# Shaping an antibody Fv against a Bacillota acylphosphatase

The target is an acylphosphatase from Bacillota: MERRKYLFKGRVQGVGFRFRCFSIANELKLTGFVKNEYDGSVSMEVQGEGMIIERMIEKLYQQPFIEIEQIHYHLLNIKENEKSFEIRY

The starting design is an antibody Fv: VH: QVQLQESGPGLVKPSQTLSLTCSFSGFSLSTSSDGVGWIRQPSGKGLEWLAHIASDDYKYYNPSLKSRLTISKDTSKNQVSLKITSVTAADTAVYFCAHLDLDQISFDYWGQGTLVTVSS VL: DIQMTQSTSSLSASVGDRVTITCRASQSILSFLNWYQQKPGKAVKLLIYYASILQSGVPSRFSGSGSGTDYTLTISSLQQEDFATYFCQQVYSASLTFGQGTKLEIK

The two are predicted to dock like this:
Amino acid sequence: MERRKYLFKGRVQGVGFRFRCFSIANELKLTGFVKNEYDGSVSMEVQGEGMIIERMIEKLYQQPFIEIEQIHYHLLNIKENEKSFEIRY
Amino acid sequence: QVQLQESGPGLVKPSQTLSLTCSFSGFSLSTSSDGVGWIRQPSGKGLEWLAHIASDDYKYYNPSLKSRLTISKDTSKNQVSLKITSVTAADTAVYFCAHLDLDQISFDYWGQGTLVTVSS
Amino acid sequence: DIQMTQSTSSLSASVGDRVTITCRASQSILSFLNWYQQKPGKAVKLLIYYASILQSGVPSRFSGSGSGTDYTLTISSLQQEDFATYFCQQVYSASLTFGQGTKLEIK
Repeated sequence: MERRKYLFKGRVQGVGFRFRCFSIANELKLTGFVKNEYDGSVSMEVQGEGMIIERMIEKLYQQPFIEIEQIHYHLLNIKENEKSFEIRY
Repeated sequence: QVQLQESGPGLVKPSQTLSLTCSFSGFSLSTSSDGVGWIRQPSGKGLEWLAHIASDDYKYYNPSLKSRLTISKDTSKNQVSLKITSVTAADTAVYFCAHLDLDQISFDYWGQGTLVTVSS
Repeated sequence: DIQMTQSTSSLSASVGDRVTITCRASQSILSFLNWYQQKPGKAVKLLIYYASILQSGVPSRFSGSGSGTDYTLTISSLQQEDFATYFCQQVYSASLTFGQGTKLEIK
């Protein structure tokens, strides 16, 4: 069980990226949130088993129209009692 | 009020290039969430997505038709154009343009459509 | 390409009926599915996106459900204005494929 903060750069806004994160995270029973940043990047906090988080990232690379050019993350403290993955605006 | 209107030639001869124009108002192709797409419907048949274009000029084409399609925009005129090369009778359809919400990938506002007939 | 199948091409119903329209994808589409309504002489209308989210301004008698390959549009109490052709569309893959449509007619 770990929590990661991702930053995605590339063609990641205006391509359905946040909805893809939302759908894939909920299918995989991961929790957290995703939001657009005003600099054109997307940030995501995601919590779950590390292997399952890596599977989410693999699935995101396979989505249409999305082009992830740079991806960075660091670990965060676990949030207790987080139940869902959501889109923040 | 988002509005879109298609214009086209009505009649095109086989082997020619079909050119369509979408004129729109109530949005501009200057925001990252706005796109414009083209969908067609042959008489008595279903809908077929053809192409769409994003505000940054990135273009998306139906893979089965990609070699025959060209989409372009003129942001200063609020227009999007579609060209279809080497037309046949199979290209006879009503052609719609529609606003595309690029975050949801949903066609949320449509024009009324324009009929194009391919006939010798 | 992902094939979208609406097994019923035409459906007859009466005002007040509960109606379901089905749509099947040839592979899992993770709820990336939209529903549209088409009436002659009118612009096509988006009803539902992401399988179950109701578009703004669409009456609450419309609902969507499903997952994986199988999806449904439900009209809980059919109204006179609901007689139309309904299309599903997958937006999971780059082909953005529509179903062939289901025409809902007055019985």

Numbering runs sequentially along each chain. Binder residues always carry VH or VL, and residues without a prefix belong to the target.

The site includes a loop from Gln13 to Gly16, a helix bearing Arg18, Phe19, Arg20, Phe22 and Ser23, a second loop with Pro64 and Phe65, and the strand residues Arg11, Asn36 and Glu67. At the start, CDR-H2 faces Arg11 and Glu67, CDR-H3 meets the first loop and Arg18, and VL covers the helix. Both chains touch Phe65.

Every structure and outcome here is predicted, and none comes from measurement. Each trial modifies the best design so far, called the working design, and is compared with it.

## Trial 1

What does VH Leu102His + VL Tyr92His do? The pair is expected to reduce affinity and is dropped. VH His102 keeps the leucine's contacts with Gly14 and Gly16, adding a hydrogen bond to the Gly14 backbone and packing against Val15 and Phe65. VL His92, however, loses the tyrosine's backbone hydrogen bond to Arg20. That loss may outweigh the gains, though neither substitution is tested alone.

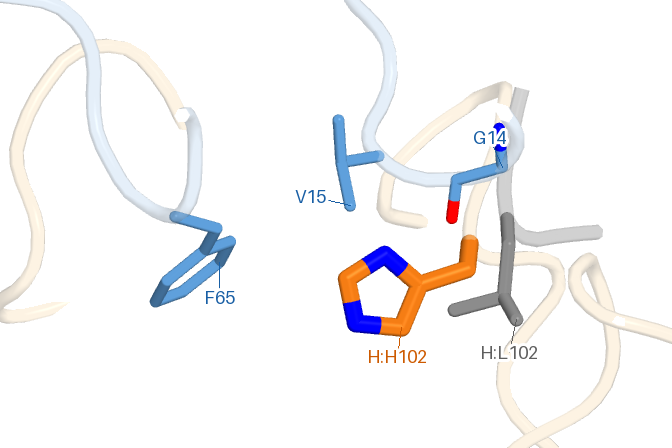
VH Leu102His beside Gly14, Val15 and Phe65, with the old side chain gray, the new one orange and target residues blue. The close-ups each come from a single predicted structure, whose polar contacts are dashed; some don't hold up in repeat predictions, and the text doesn't count them.

## Trial 2

How does VL Phe32Asp fare? The predicted effect is strongly negative, so the phenylalanine stays. Its ring in CDR-L1 lies against Phe19, Arg20 and Ser23, whereas the aspartate cannot be placed with confidence. An acid might seem a natural partner for Arg20, but this part of the helix probably needs nonpolar cover.

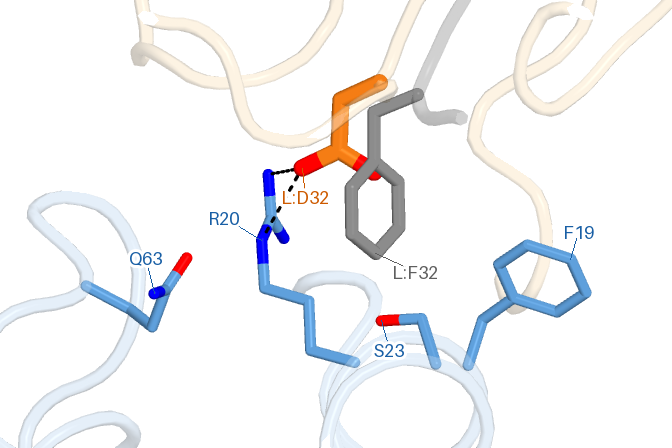
VL Phe32Asp with Phe19, Arg20, Ser23 and Gln63.

## Trial 3

What follows from VH Leu102Gln + VL Tyr50Ser? Predicted affinity is about the same, and the working design stands. VH Gln102 only grazes the loop that the leucine holds. In CDR-L2, VL Ser50 keeps Phe19 but gives up Phe22 and Ser23. The VH Asp103 salt bridge to Arg18 and the VL Tyr92 bond to Arg20 also vanish, while VL Leu30 reaches Lys59. The contacts do not explain why so many losses cost so little.

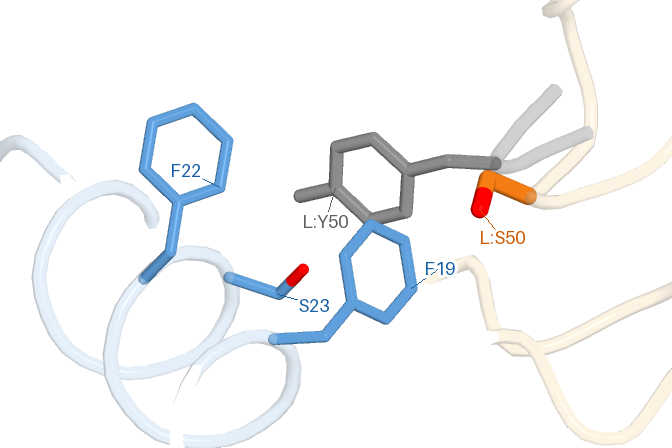
VL Tyr50Ser facing Phe19, Phe22 and Ser23.

## Trial 4

Does VL Leu30Gln + VL Tyr50Trp help or hurt? Its predicted effect is negative, and neither is kept. VL Trp50 covers Phe19, Phe22 and Ser23 as the tyrosine does, but lacks its hydrogen bond to Ser23. VL residue 30 skims the helix before and after, and VH Ile105 gains contact with Gly16. The bulkier ring may fit less comfortably, but the glutamine could also be responsible.

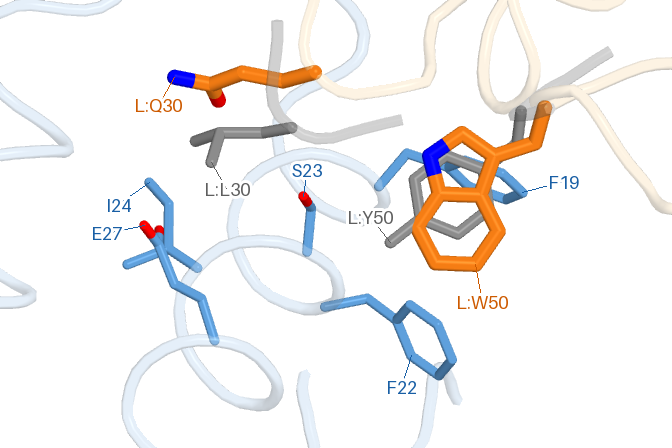
VL Tyr50Trp and VL Leu30Gln along Phe19, Phe22, Ser23, Ile24 and Glu27.

## Trial 5

What about VL Tyr50Asn alone? It is expected to leave affinity essentially unchanged, so the tyrosine remains. Asparagine still touches Phe19 and hydrogen-bonds to Ser23, without the ring's packing against Phe22 and Ser23. A large aromatic group therefore seems optional here.

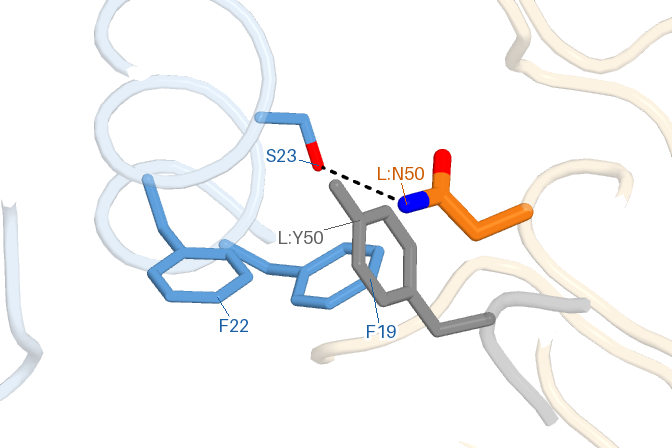
VL Tyr50Asn next to Phe19, Phe22 and Ser23.

## Trial 6

How does the interface respond to VL Ala94Trp? The predicted effect is neutral, and the substitution is not adopted. This CDR-L3 alanine already touches Phe65, and tryptophan extends the contact to Pro64. More nonpolar surface apparently adds little at this spot.

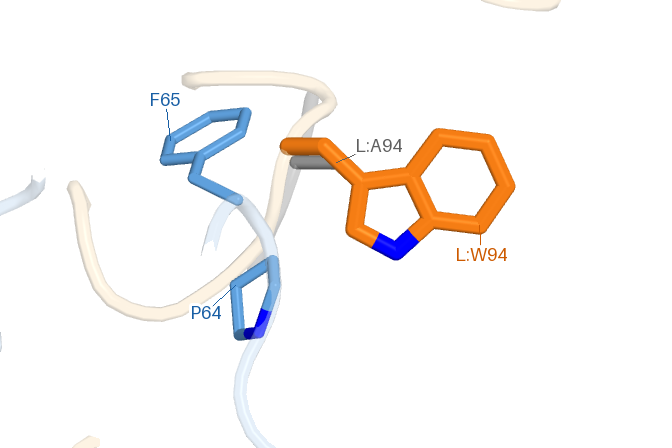
VL Ala94Trp beside Pro64 and Phe65.

## Trial 7

And what does VL Ala94Glu do at the same position? It is expected to enhance affinity and enters the working design. Glutamate preserves the alanine's packing against Phe65 and adds a hydrogen bond to that residue's backbone. Since tryptophan brings no gain, the polar contact is a likelier cause than size.

The surroundings shift too. VH Asp103 bonds to the Gly14 backbone, VL Ile53 meets Phe19 and VL Tyr92 meets Pro64. Meanwhile VH His52 leaves Phe65, and VL Phe32 and VL Tyr50 stop packing against Ser23.

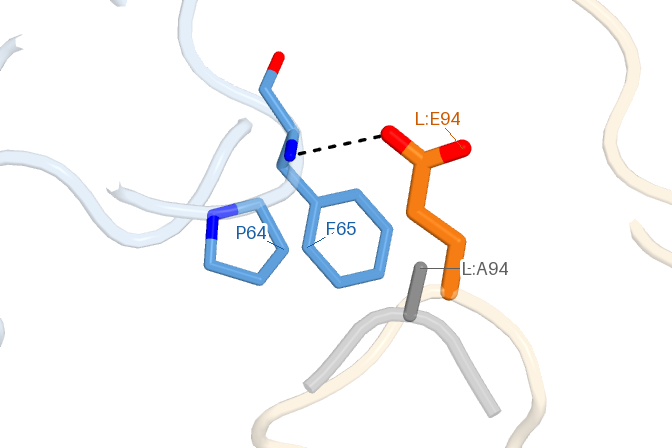
VL Ala94Glu beside Pro64 and Phe65.

## Trial 8

Where does VH Tyr60Gln + VH Asp103Gln + VL Phe32Trp lead? The predicted effect is negative, and all three are discarded. VH Gln60 loses the tyrosine's hydrogen bond to Arg11 and most of its contact with Phe65. Neutral VH Gln103 rests against Gly14 but forfeits the backbone bond there and the Arg18 salt bridge. VL Trp32 keeps Phe19 and Arg20 and adds a bond to Ser23. Weaker links to the two arginines Arg11 and Arg18 plausibly dominate, although other contacts also move.

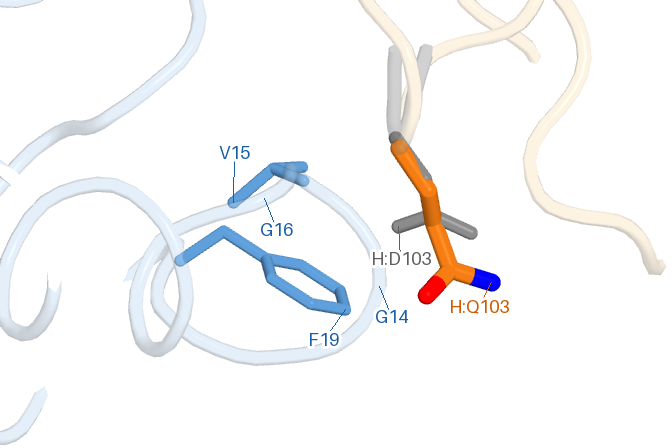
VH Asp103Gln near Gly14, Val15, Gly16 and Phe19, with the old binder laid onto the new pose.

## Trial 9

What comes of VH Ile105Glu + VL Ser93Lys? Together they are expected to reduce affinity and are set aside. VH Glu105 touches Phe65, as the isoleucine does, and forms a salt bridge with Arg20, while VL residue 93 stays peripheral. CDR-H2 gains some packing, but VH Leu102 loses Gly14, and VH Asp103 loses both Gly14 and Arg18. The new salt bridge may come at the price of unsettling the rest of CDR-H3.

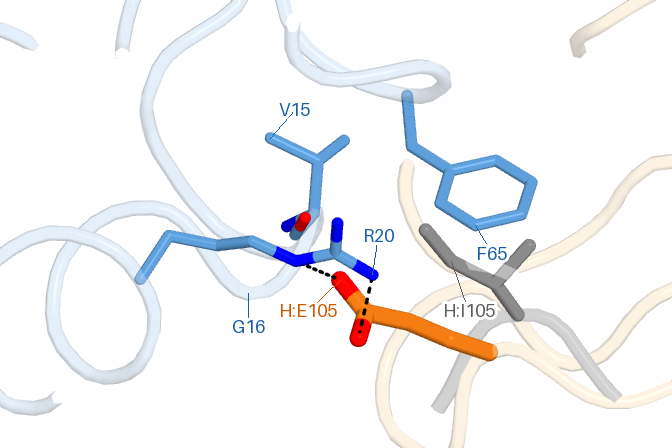
VH Ile105Glu among Val15, Gly16, Arg20 and Phe65, with the old binder superimposed on the new pose.

## Trial 10

How does VL Leu30Val + VL Leu96Ile turn out? The predicted effect is negative, so both leucines stay. In the working design, the VL Leu30 backbone bonds to Ser23, which valine merely brushes. VL Ile96 loses the leucine's faint contact with Phe65. Elsewhere, the VH Asp103 bond to Gly14 disappears, though VL Phe32 regains Ser23 and VL Val91 regains Arg20. Branching closer to the backbone may nudge these loops, but the cause is not isolated.

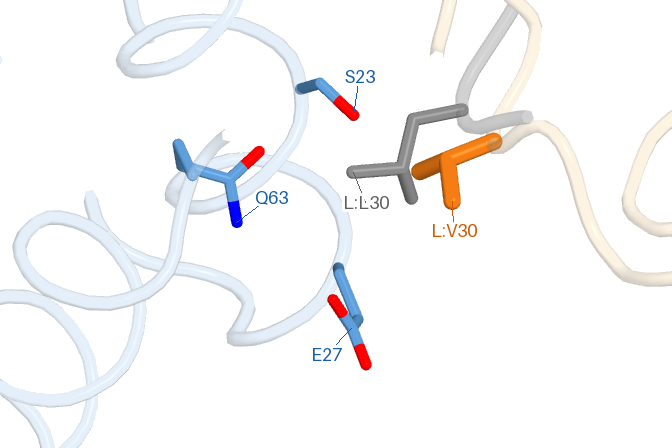
VL Leu30Val with Ser23, Glu27 and Gln63.

## Trial 11

What happens with VH Leu102Gly + VH Asp103Glu + VH Asp108Asn? This CDR-H3 set is expected to enhance affinity, and all three are carried forward. VH Gly102 trades the leucine's packing against Gly14 for backbone-to-backbone hydrogen bonds with Val15 and Gly16. VH Glu103 retains the Gly14 bond and Arg18 salt bridge, packs against Gly14 and also bonds to Asn36. VH residue 108 has no stable target contact in either form.

Glycine may let the backbones approach while the longer acid reaches farther, but the credit belongs to the set.

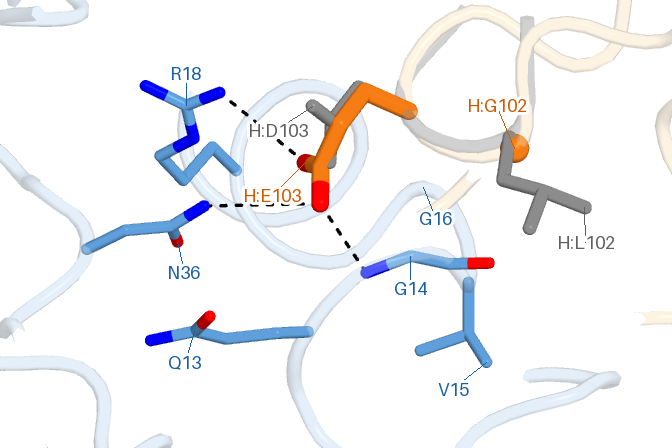
VH Asp103Glu and VH Leu102Gly with Gln13, Gly14, Val15, Gly16, Arg18 and Asn36.

## Trial 12

What does VH Tyr60Arg + VH Gly102Asp bring? It is expected to reduce affinity sharply and is rejected. VH Arg60 keeps Phe65 and swaps the hydrogen bond to Arg11 for a salt bridge with Glu67. VH Asp102 pairs with Arg11, but the glycine's backbone bonds to Val15 and Gly16 are gone, as are the VH Glu103 bonds to Gly14 and Asn36. New charge pairs seem unable to make up for a close fit to this loop.

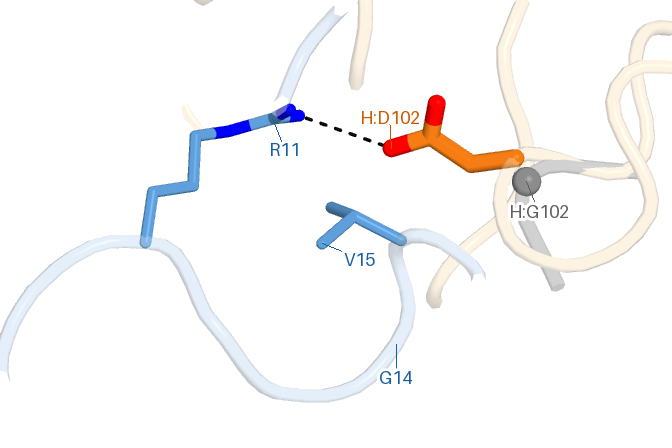
VH Gly102Asp near Arg11, Gly14 and Val15, with the old binder overlaid on the new pose.

## Trial 13

Which way does VH Tyr58Lys move the design? The predicted effect is positive, and the lysine joins the working design. Like the tyrosine, it lies against Arg11, and it also forms a salt bridge with Glu67. A long carbon chain with a charged tip probably suits both tasks.

Farther away, VH Glu103 gains Gly16 and Phe19 but loses Asn36, and the VL Val91 backbone bonds to Arg20. VH Gly102 releases Val15, and VL Tyr92 releases Pro64.

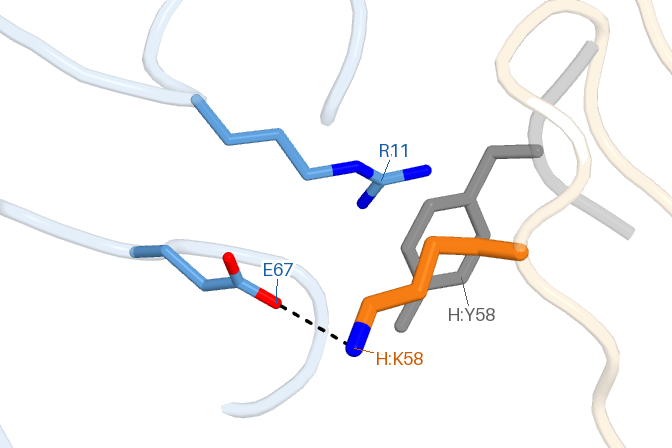
VH Tyr58Lys with Arg11 and Glu67.

## Trial 14

What is the result of VL Phe32Ile? Predicted affinity holds roughly steady, and the phenylalanine is retained. Isoleucine covers Phe19 and Arg20 just as the ring does, although VH Glu103 and VL Ile53 lose touch with Phe19. Set beside the aspartate in trial 2, this suggests that nonpolar bulk matters more here than aromaticity.

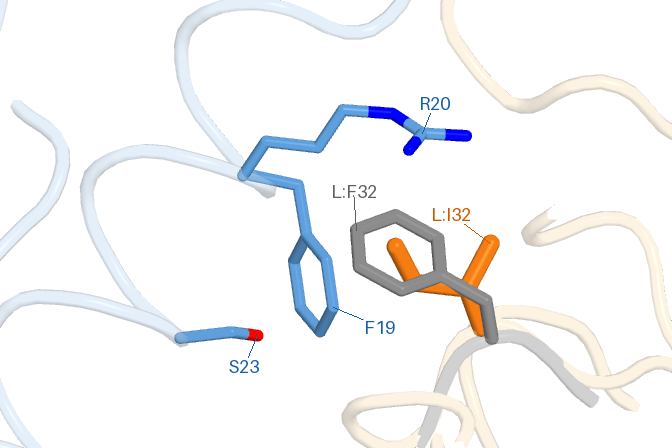
VL Phe32Ile facing Phe19, Arg20 and Ser23.

## Trial 15

How does VH Ile105Leu + VL Tyr92Asn compare? The predicted effect is negligible, so neither is taken up. VH Leu105 preserves the packing against Phe65, and VL Asn92 hydrogen-bonds to Arg20, as the tyrosine does through its backbone. Each replacement appears to do the same job as the original.

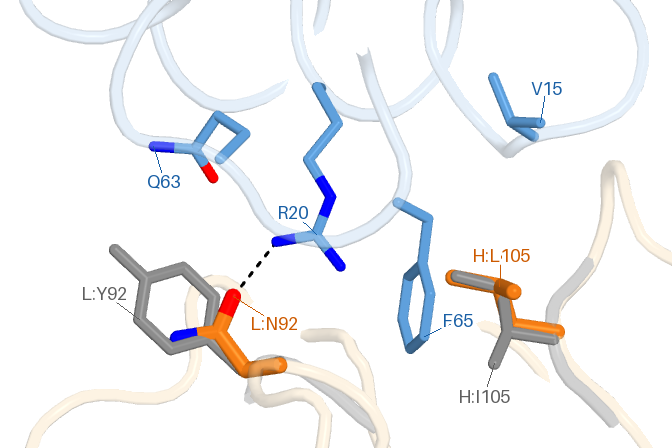
VL Tyr92Asn and VH Ile105Leu with Val15, Arg20, Gln63 and Phe65.

## Trial 16

What does VL Leu30Ser + VL Val91Thr do? The pair is expected to enhance affinity, and both are kept. VL Ser30 loses the leucine's backbone bond to Ser23, while VL Thr91 maintains the valine's backbone bond to Arg20. Elsewhere, VH Gly102 regains Val15, VH Glu103 returns to Asn36 at the expense of Gly16 and Phe19, and the framework residue VL Tyr49 meets Phe19. VL Tyr50 loses its bond to Ser23. The substituted residues' own contacts do not explain the gain, which may be indirect.

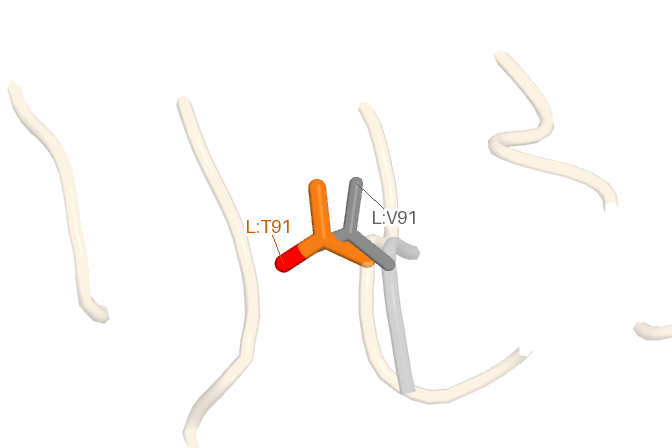
VL Val91Thr, with no target residue near enough to be drawn.

## What this target wants from a binder

The best design overall is the one from trial 16: VH: QVQLQESGPGLVKPSQTLSLTCSFSGFSLSTSSDGVGWIRQPSGKGLEWLAHIASDDKKYYNPSLKSRLTISKDTSKNQVSLKITSVTAADTAVYFCAHLDGEQISFNYWGQGTLVTVSS VL: DIQMTQSTSSLSASVGDRVTITCRASQSISSFLNWYQQKPGKAVKLLIYYASILQSGVPSRFSGSGSGTDYTLTISSLQQEDFATYFCQQTYSESLTFGQGTKLEIK

It carries VH Tyr58Lys + VH Leu102Gly + VH Asp103Glu + VH Asp108Asn + VL Leu30Ser + VL Val91Thr + VL Ala94Glu. These are expected to enhance affinity greatly over the start, and the interface is modelled with confidence.

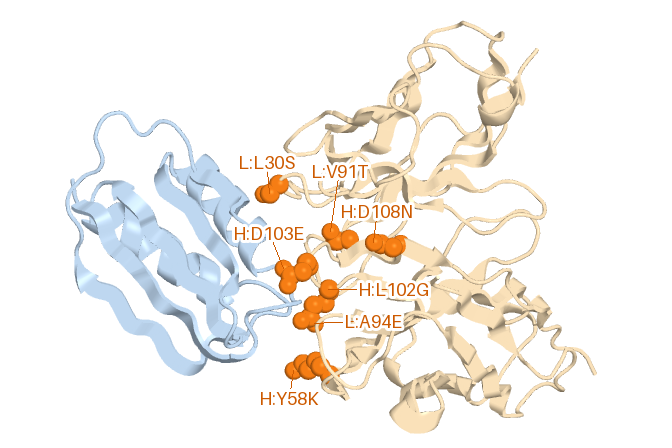
The final complex, with the target pale blue, the binder pale orange and the side chains that differ from the start as orange spheres.

In CDR-H3, the predictions favor backbone pairing with Val15 and Gly16 through VH Gly102, together with an acid at VH 103, where glutamate reaches Gly14, Arg18 and Asn36. In CDR-H2, they favor VH Lys58 opposite Glu67, with VH Asp56 and VH Tyr60 holding Arg11. Around Phe65, the preferred arrangement combines VH Tyr60, isoleucine or leucine at VH 105, and glutamate at VL 94, although the latter's hydrogen bond gives way to packing alone in the final model.

On the helix, the predictions favor a sizeable nonpolar side chain at VL 32 over Phe19 and Arg20, and hydrogen bonds to Arg20 from VL 91 and VL 92. VL 50 tolerates a smaller polar residue. They argue against aspartate at VL 32, and against combinations that gain a salt bridge while loosening the hold of CDR-H3 on the Gly14 loop.